The target is a putative restriction endonuclease domain-containing protein from a candidate division KSB1 bacterium: MAPDLAIEILSPSASFDKVMEKVEEYLPAGVKIVWLIISSTREVLACKPEGKHSVRDVLTAPELLPGFALPVQDIFAGVEAAPVSQ

The starting binder was an antibody Fv, numbered sequentially along each chain: VH: EVQLVESGGGLVKPGGSLKLSCAASGFTISDYHMSWVRQSPEKRLEWVATIGKRTSYKYYPDSVKGRFTISRDNAKNTLYLQMSSLRSDDTAIYYCTRNKGSSTAFDYWGQGTILTVSS VL: DIVVTQSPKFMSTSAGDRVSITCKARQDIYDSLNWYQQKPGQSPKLLIYRASTRHTGVPDRFTGSGSGTDFTLTISSVQSEDVADYFCQQSDTPPLTFGAGTKLELK

Backbone model:
Amino acid sequence: MAPDLAIEILSPSASFDKVMEKVEEYLPAGVKIVWLIISSTREVLACKPEGKHSVRDVLTAPELLPGFALPVQDIFAGVEAAPVSQ
Amino acid sequence: EVQLVESGGGLVKPGGSLKLSCAASGFTISDYHMSWVRQSPEKRLEWVATIGKRTSYKYYPDSVKGRFTISRDNAKNTLYLQMSSLRSDDTAIYYCTRNKGSSTAFDYWGQGTILTVSS
Amino acid sequence: DIVVTQSPKFMSTSAGDRVSITCKARQDIYDSLNWYQQKPGQSPKLLIYRASTRHTGVPDRFTGSGSGTDFTLTISSVQSEDVADYFCQQSDTPPLTFGAGTKLELK
């Protein structure tokens, strides 16, 4: 039984291929909303069967969590961007 | 044997539109992420679009976002690239490519189709 | 955008020589670096993916190495059929980006 909402926190080492892998795993399995927390770009990719949207300001899911609102900057408090080598 | 055959290139004026096709054989297109990559006259390679194998999610660089649309017809085993608002710097050879498994390496490339955007 | 910089731009060598081409990313891309060969008049072909894994059918003389920001493609004994342009490509962060290429010629 697939959950209604899946939240995946991607490590800084996770590549774009990992983003695609998770979307292709969860949505065909019947998950209604996938939130991919992408620390390297400090955004959340909100993915649904009908499409995806990058969220950088306030994260909501009115169809599943009425009234829920989480500032994206609060998700990344204390989380560093991917390391930059010289 | 895996084959990708592009078609639909040609000469177009700036602001014009054109749709490229890529006929795939030797594999089922819906089992793979598929991409378009272009090569400028200066031989620079640029990723243009990717479509997700099951979700059909579409990914683009900012240079083409809003102007190009990748799509596919699984029944015809064919990949497409719809291009609009074409500019002279869109002039290139356009390659249909298959993504390798879980990586964004392009393991099969067609022979390419040429788009020229010129007044 | 993650810029990847190839060097050298041109290389002239003799058959049987060992040659190395470098690709440097502006930031850590871990092992998300691929190499392609493009012979004159042909489309690119995948040589190496994930920094060091040889694609099917690629001769053993082609070796990929490196991680993080510094990557190398080595050809241990250049053959005449290796005359081509070589490109690196990062797959860590979109947009996916290619190096400017290295042209390998025989003397």

The site centered on the target's helical residues from Phe16 to Pro28, flanked by the Pro12 loop and strand residues around Lys52. Heavy-chain CDR-H2 lay across helix and strand, while CDR-H3 and the light chain approached the Phe16 end. All structures and binding outcomes here were computed, not measured. Each trial modified the template, the best design so far.

The first trial put tyrosine in place of light-chain Pro94 and ranked far lower. This CDR-L3 proline had packed against target Phe16, and the variant had no reliable pose. Proline's compact ring and backbone constraint probably suited that spot.

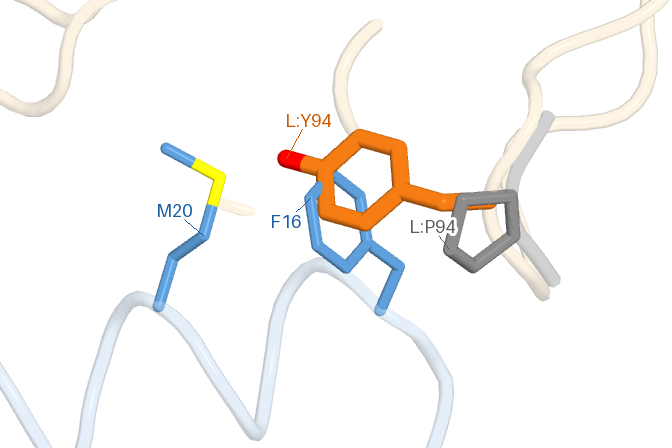
Light-chain Pro94 (gray) and its tyrosine replacement (orange), overlaid on the template pose near target Phe16 and Met20 (blue). Each close-up shows one of several predicted models, with close polar atoms joined by dashes; the discussion ignores those that don't recur across predictions.

Valine in place of heavy-chain Tyr59, with leucine in place of light-chain Ser32, was computed to be strongly unfavorable. The tyrosine had covered target Phe16, Met20 and Lys52, whereas the serine only grazed target Ser15. No convincing complex formed, plausibly because valine could not span that surface.

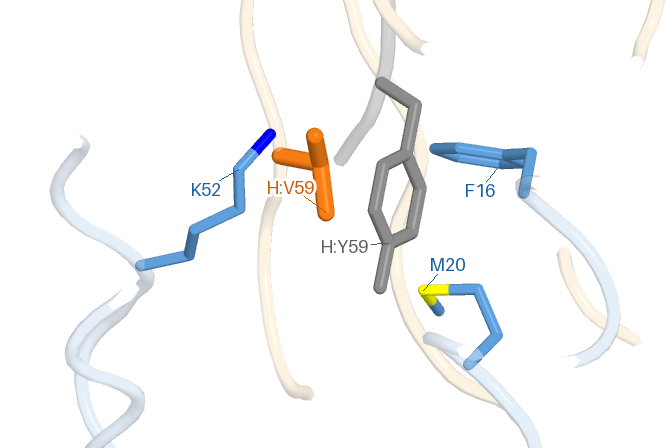
Valine in place of heavy-chain Tyr59, with target Phe16, Met20 and Lys52.

With leucine in place of heavy-chain Arg54 and asparagine in place of light-chain Pro94, predicted affinity was much lower. The arginine had rested on target Pro28 and hydrogen-bonded through its backbone to target Glu24. Placement became uncertain; losing the proline again may have sufficed.

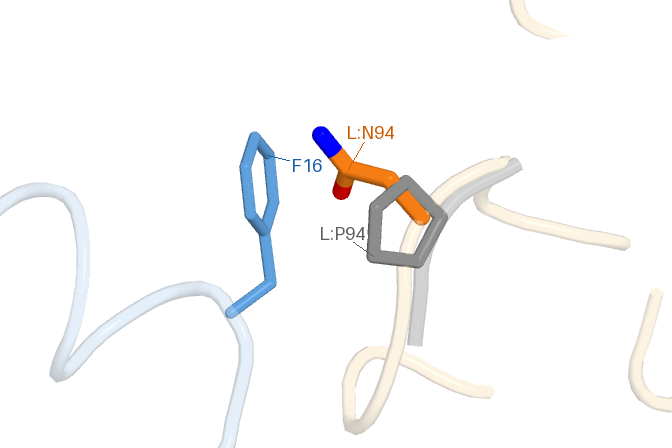
Asparagine in place of light-chain Pro94, overlaid on the template pose near target Phe16.

Tryptophan in place of both heavy-chain Thr104 and light-chain Tyr30 badly underperformed in silico. The threonine had hydrogen-bonded to target Asp17, and the tyrosine had lain against target Pro12 and Ser13. Either indole may have been too bulky, but no dependable pose showed which.

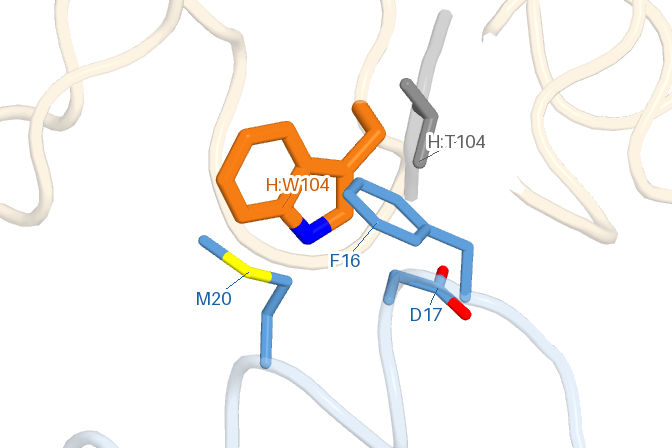
Tryptophan in place of heavy-chain Thr104, with target Phe16, Asp17 and Met20.

Lysine in place of heavy-chain Tyr57 and tyrosine in place of light-chain Gln27 made binding far less likely, by the model. The glutamine had no steady contact, but heavy-chain Tyr57 had reached from target Val23 and Leu27 to the strand, hydrogen-bonding to the backbone of target Lys48 and Gly51. The pose became unreliable, perhaps because a charge suited this partly hydrophobic patch poorly.

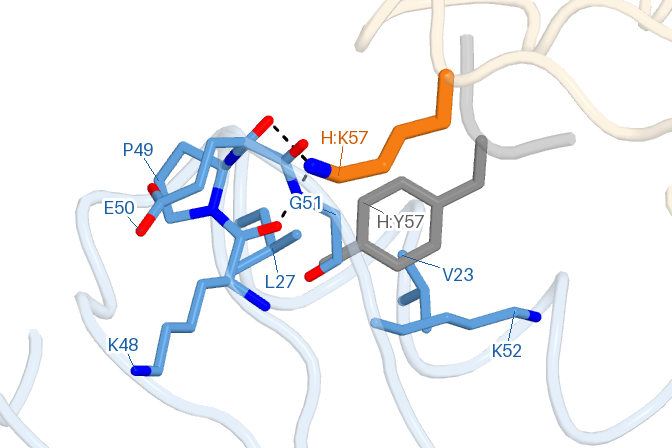
Lysine in place of heavy-chain Tyr57, with target Val23, Leu27, Lys48 and Gly51.

The next trial, glutamate in place of heavy-chain Tyr57 with asparagine in place of heavy-chain Thr104, ranked far lower and yielded no trustworthy pose. A charge near target Val23 could again have been costly, as could disturbing the threonine's fit against target Asp17.

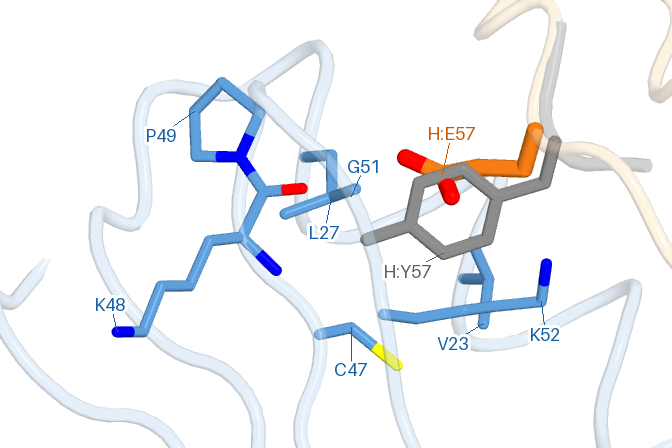
Glutamate in place of heavy-chain Tyr57, with target Val23, Leu27, Lys48 and Lys52.

Methionine in place of heavy-chain Tyr57 was computed to be favorable and became the template. It kept the packing on target Val23, Gly51 and Lys52 while giving up the tyrosine's other contacts, including its hydrogen bonds. Heavy-chain Lys53 also gained contact with target Glu24. A flexible, nonpolar side chain may have let the loop settle better.

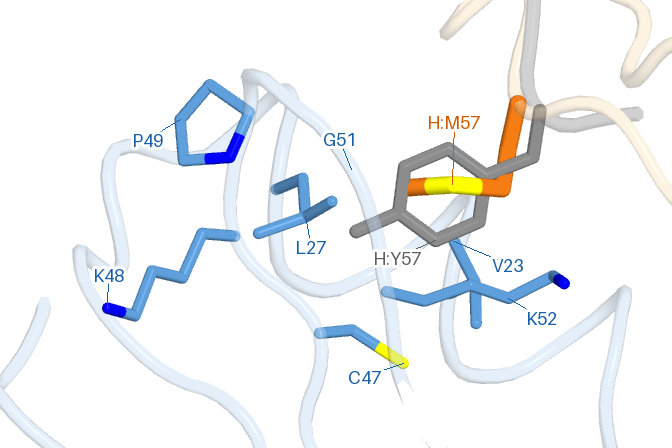
Methionine in place of heavy-chain Tyr57, with target Val23, Leu27, Gly51 and Lys52.

Predicted affinity fell sharply with aspartate in place of heavy-chain Tyr59 and methionine in place of light-chain Tyr30. The rings that had covered target Phe16, Met20 and Pro12 were gone, and no clear pose remained. A short carboxylate was probably a poor neighbor for those first two hydrophobic residues.

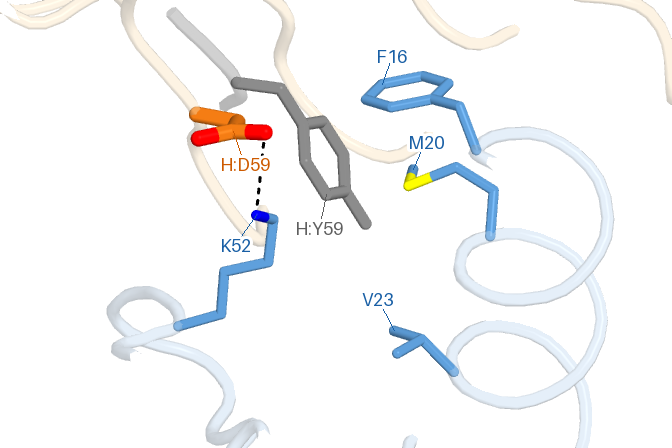
Aspartate in place of heavy-chain Tyr59, with target Phe16, Met20, Val23 and Lys52.

Tyrosine in place of heavy-chain Ser102 and lysine in place of heavy-chain Thr104 underperformed heavily in silico. The serine had only brushed target Asp17, while the threonine bonded to it and, in this template, packed on target Phe16 and Met20. Lysine might have paired with the aspartate, but the binder could not be placed reliably, possibly through crowding.

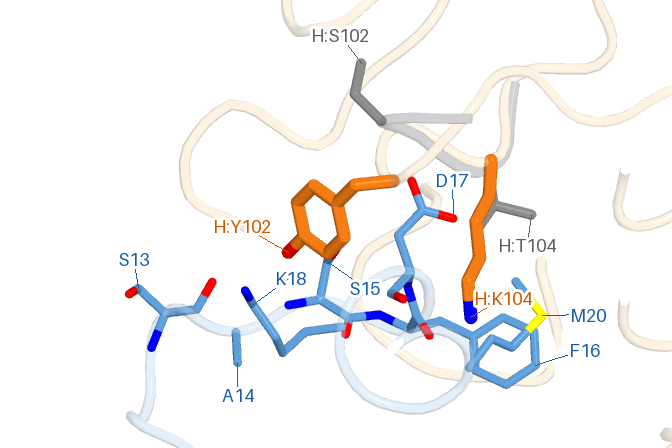
Tyrosine and lysine in place of heavy-chain Ser102 and Thr104, overlaid on the template pose near target Phe16, Asp17 and Met20.

Glutamine in place of heavy-chain Met57, with tryptophan in place of heavy-chain Tyr59, ranked lower. The tryptophan kept the tyrosine's contacts and added target Leu45. The glutamine traded methionine's packing for target Leu27 and hydrogen bonds to the backbone of target Lys48 and Pro49, and heavy-chain Lys53 left target Glu24. The new contacts apparently did not repay those losses.

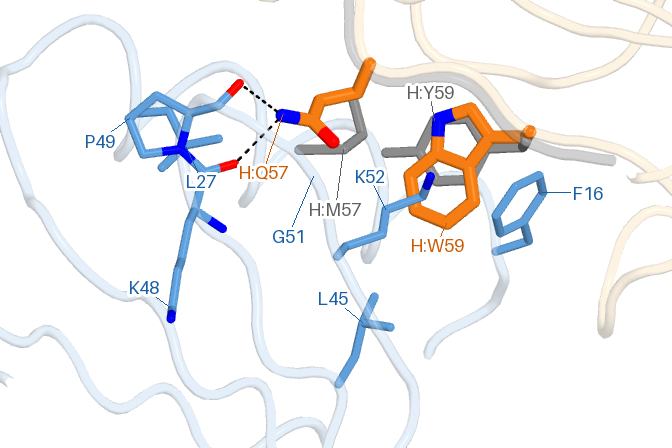
Glutamine and tryptophan in place of heavy-chain Met57 and Tyr59, with target Phe16, Leu27, Leu45, Lys48 and Pro49.

Aspartate in place of heavy-chain His33 and isoleucine in place of heavy-chain Asn99 were together computed to be highly unfavorable. The CDR-H1 histidine had packed on target Met20 and Glu24; the asparagine scarcely reached that methionine. Repulsion between aspartate and the target glutamate could explain why no definite pose emerged.

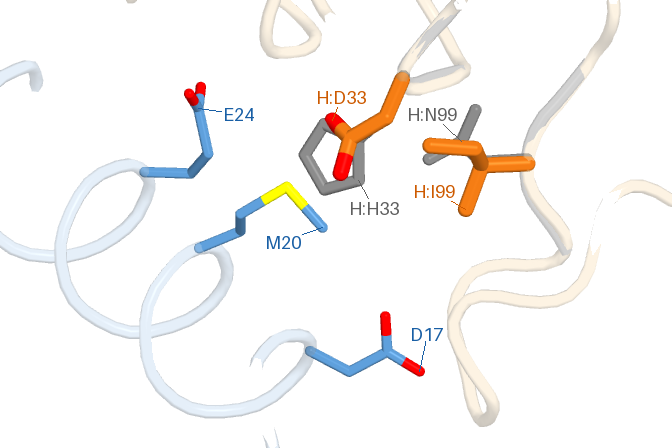
Aspartate and isoleucine in place of heavy-chain His33 and Asn99, overlaid on the template pose near target Asp17, Met20 and Glu24.

With tyrosine in place of heavy-chain Lys53 and valine in place of heavy-chain Ser103, the design outperformed the template in silico and replaced it. Tyrosine packed on target Glu24 as lysine had, perhaps more broadly, while valine lost the serine's backbone hydrogen bond to target Asp17. The contacts did not clearly explain the gain.

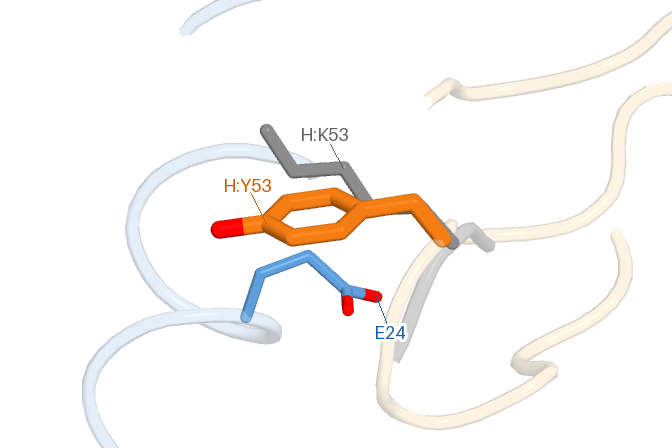
Tyrosine in place of heavy-chain Lys53, with target Glu24.

Lysine in place of heavy-chain Thr55 and tyrosine in place of light-chain Ser91 ranked much lower. The threonine had nestled among target Val23, Glu24, Leu27 and Pro28, hydrogen-bonding to the glutamate through backbone and side chain. The serine had only skimmed target Phe16 and Asp17. Either larger residue could have disrupted docking, which became uncertain.

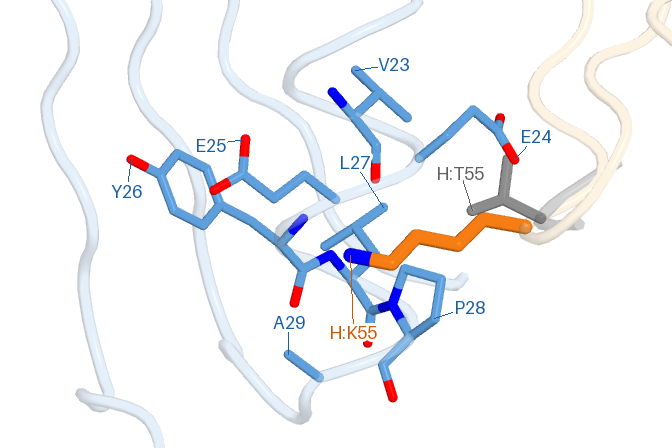
Lysine in place of heavy-chain Thr55, overlaid on the template pose near target Val23, Glu24, Leu27 and Pro28.

Aspartate in place of light-chain Ser91 and lysine in place of light-chain Asp92 raised predicted affinity, and both were carried forward. The new aspartate formed a backbone hydrogen bond with target Phe16. The lysine kept its predecessor's bonds to target Ala14 and Phe16, lost those to Ser15, packed on Ser13 and Ala14, and bonded to Ser40 and the Pro12 backbone. Its reach into these target loops may have outweighed heavy-chain Thr104 losing its bonds to target Asp17, though neither substitution was tested alone.

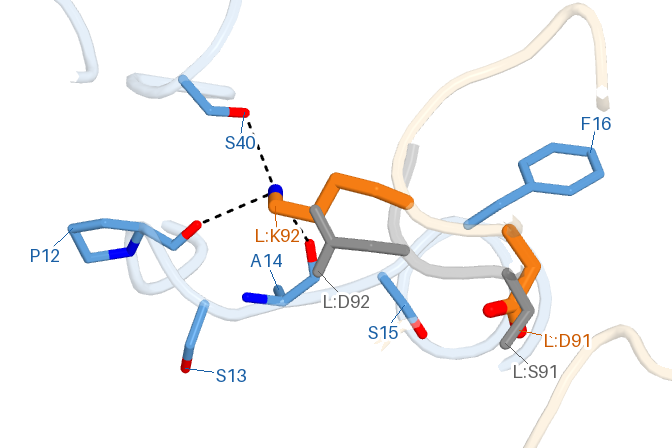
Aspartate and lysine in place of light-chain Ser91 and Asp92, with target Pro12, Ala14, Phe16 and Ser40.

By the model, binding was far less likely with arginine in place of heavy-chain Thr55 and methionine in place of light-chain Tyr30. No credible pose survived. Arginine could in principle pair with target Glu24 but may not have fitted the threonine's niche, and the ring against target Pro12 was also gone.

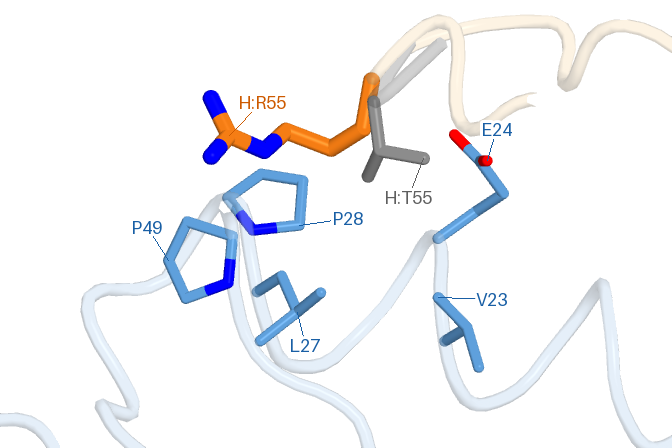
Arginine in place of heavy-chain Thr55, with target Val23, Glu24, Leu27 and Pro28.

Serine in place of heavy-chain Tyr59 and leucine in place of light-chain Tyr30 greatly underperformed in silico, leaving the pose unresolved. Serine was presumably too small to cover target Phe16 and Met20, and leucine offered target Pro12 no aromatic face.

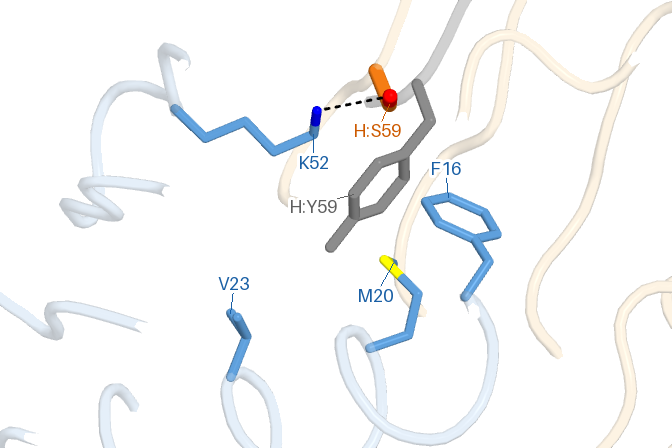
Serine in place of heavy-chain Tyr59, with target Phe16, Met20, Val23 and Lys52.

Asparagine in place of heavy-chain Thr55, with aspartate in place of light-chain Tyr30, ranked far lower and gave no secure placement. Asparagine could still hydrogen-bond but lacked threonine's branched shape and methyl group, which probably suited the niche by target Val23 and Leu27. Lost packing on target Pro12 may also have contributed.

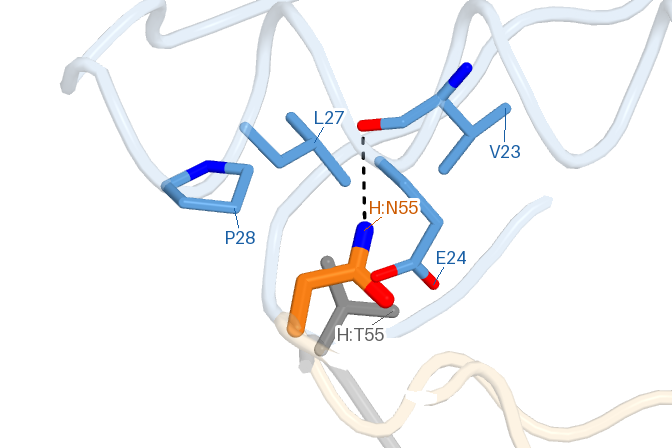
Asparagine in place of heavy-chain Thr55, with target Val23, Glu24, Leu27 and Pro28.

The best design carried heavy-chain Tyr53, Met57 and Val103 with light-chain Asp91 and Lys92. It ranked far higher than the start, with a confidently predicted interface: VH: EVQLVESGGGLVKPGGSLKLSCAASGFTISDYHMSWVRQSPEKRLEWVATIGYRTSMKYYPDSVKGRFTISRDNAKNTLYLQMSSLRSDDTAIYYCTRNKGSVTAFDYWGQGTILTVSS VL: DIVVTQSPKFMSTSAGDRVSITCKARQDIYDSLNWYQQKPGQSPKLLIYRASTRHTGVPDRFTGSGSGTDFTLTISSVQSEDVADYFCQQDKTPPLTFGAGTKLELK

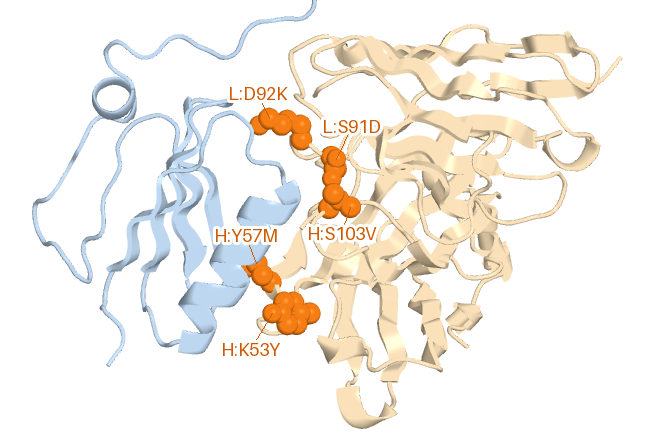
The final complex, with the target pale blue, the binder pale orange and the substituted side chains as orange spheres.

The predictions favored hydrophobic cover for target Phe16 and Met20, supplied by heavy-chain Tyr59 and Thr104, with light-chain Pro94 and Leu96 also against the phenylalanine. Around target Glu24, they favored a small, branched hydrogen-bonding threonine at heavy-chain 55, with rings at heavy-chain 33 and 53. Flexible, nonpolar methionine at heavy-chain 57 suited the patch between helix and strand. At the target's Pro12 loop, the preferred design had tyrosine at light-chain 30 and a long hydrogen-bond donor at light-chain 92, beside aspartate at 91.

The predictions argued against charges at heavy-chain 57, small residues at heavy-chain 59, an acid at heavy-chain 33, larger residues at heavy-chain 55 or 104, and replacing light-chain Tyr30 or Pro94. Only the proline warning rested on a lone substitution; the others were inferred from pairs.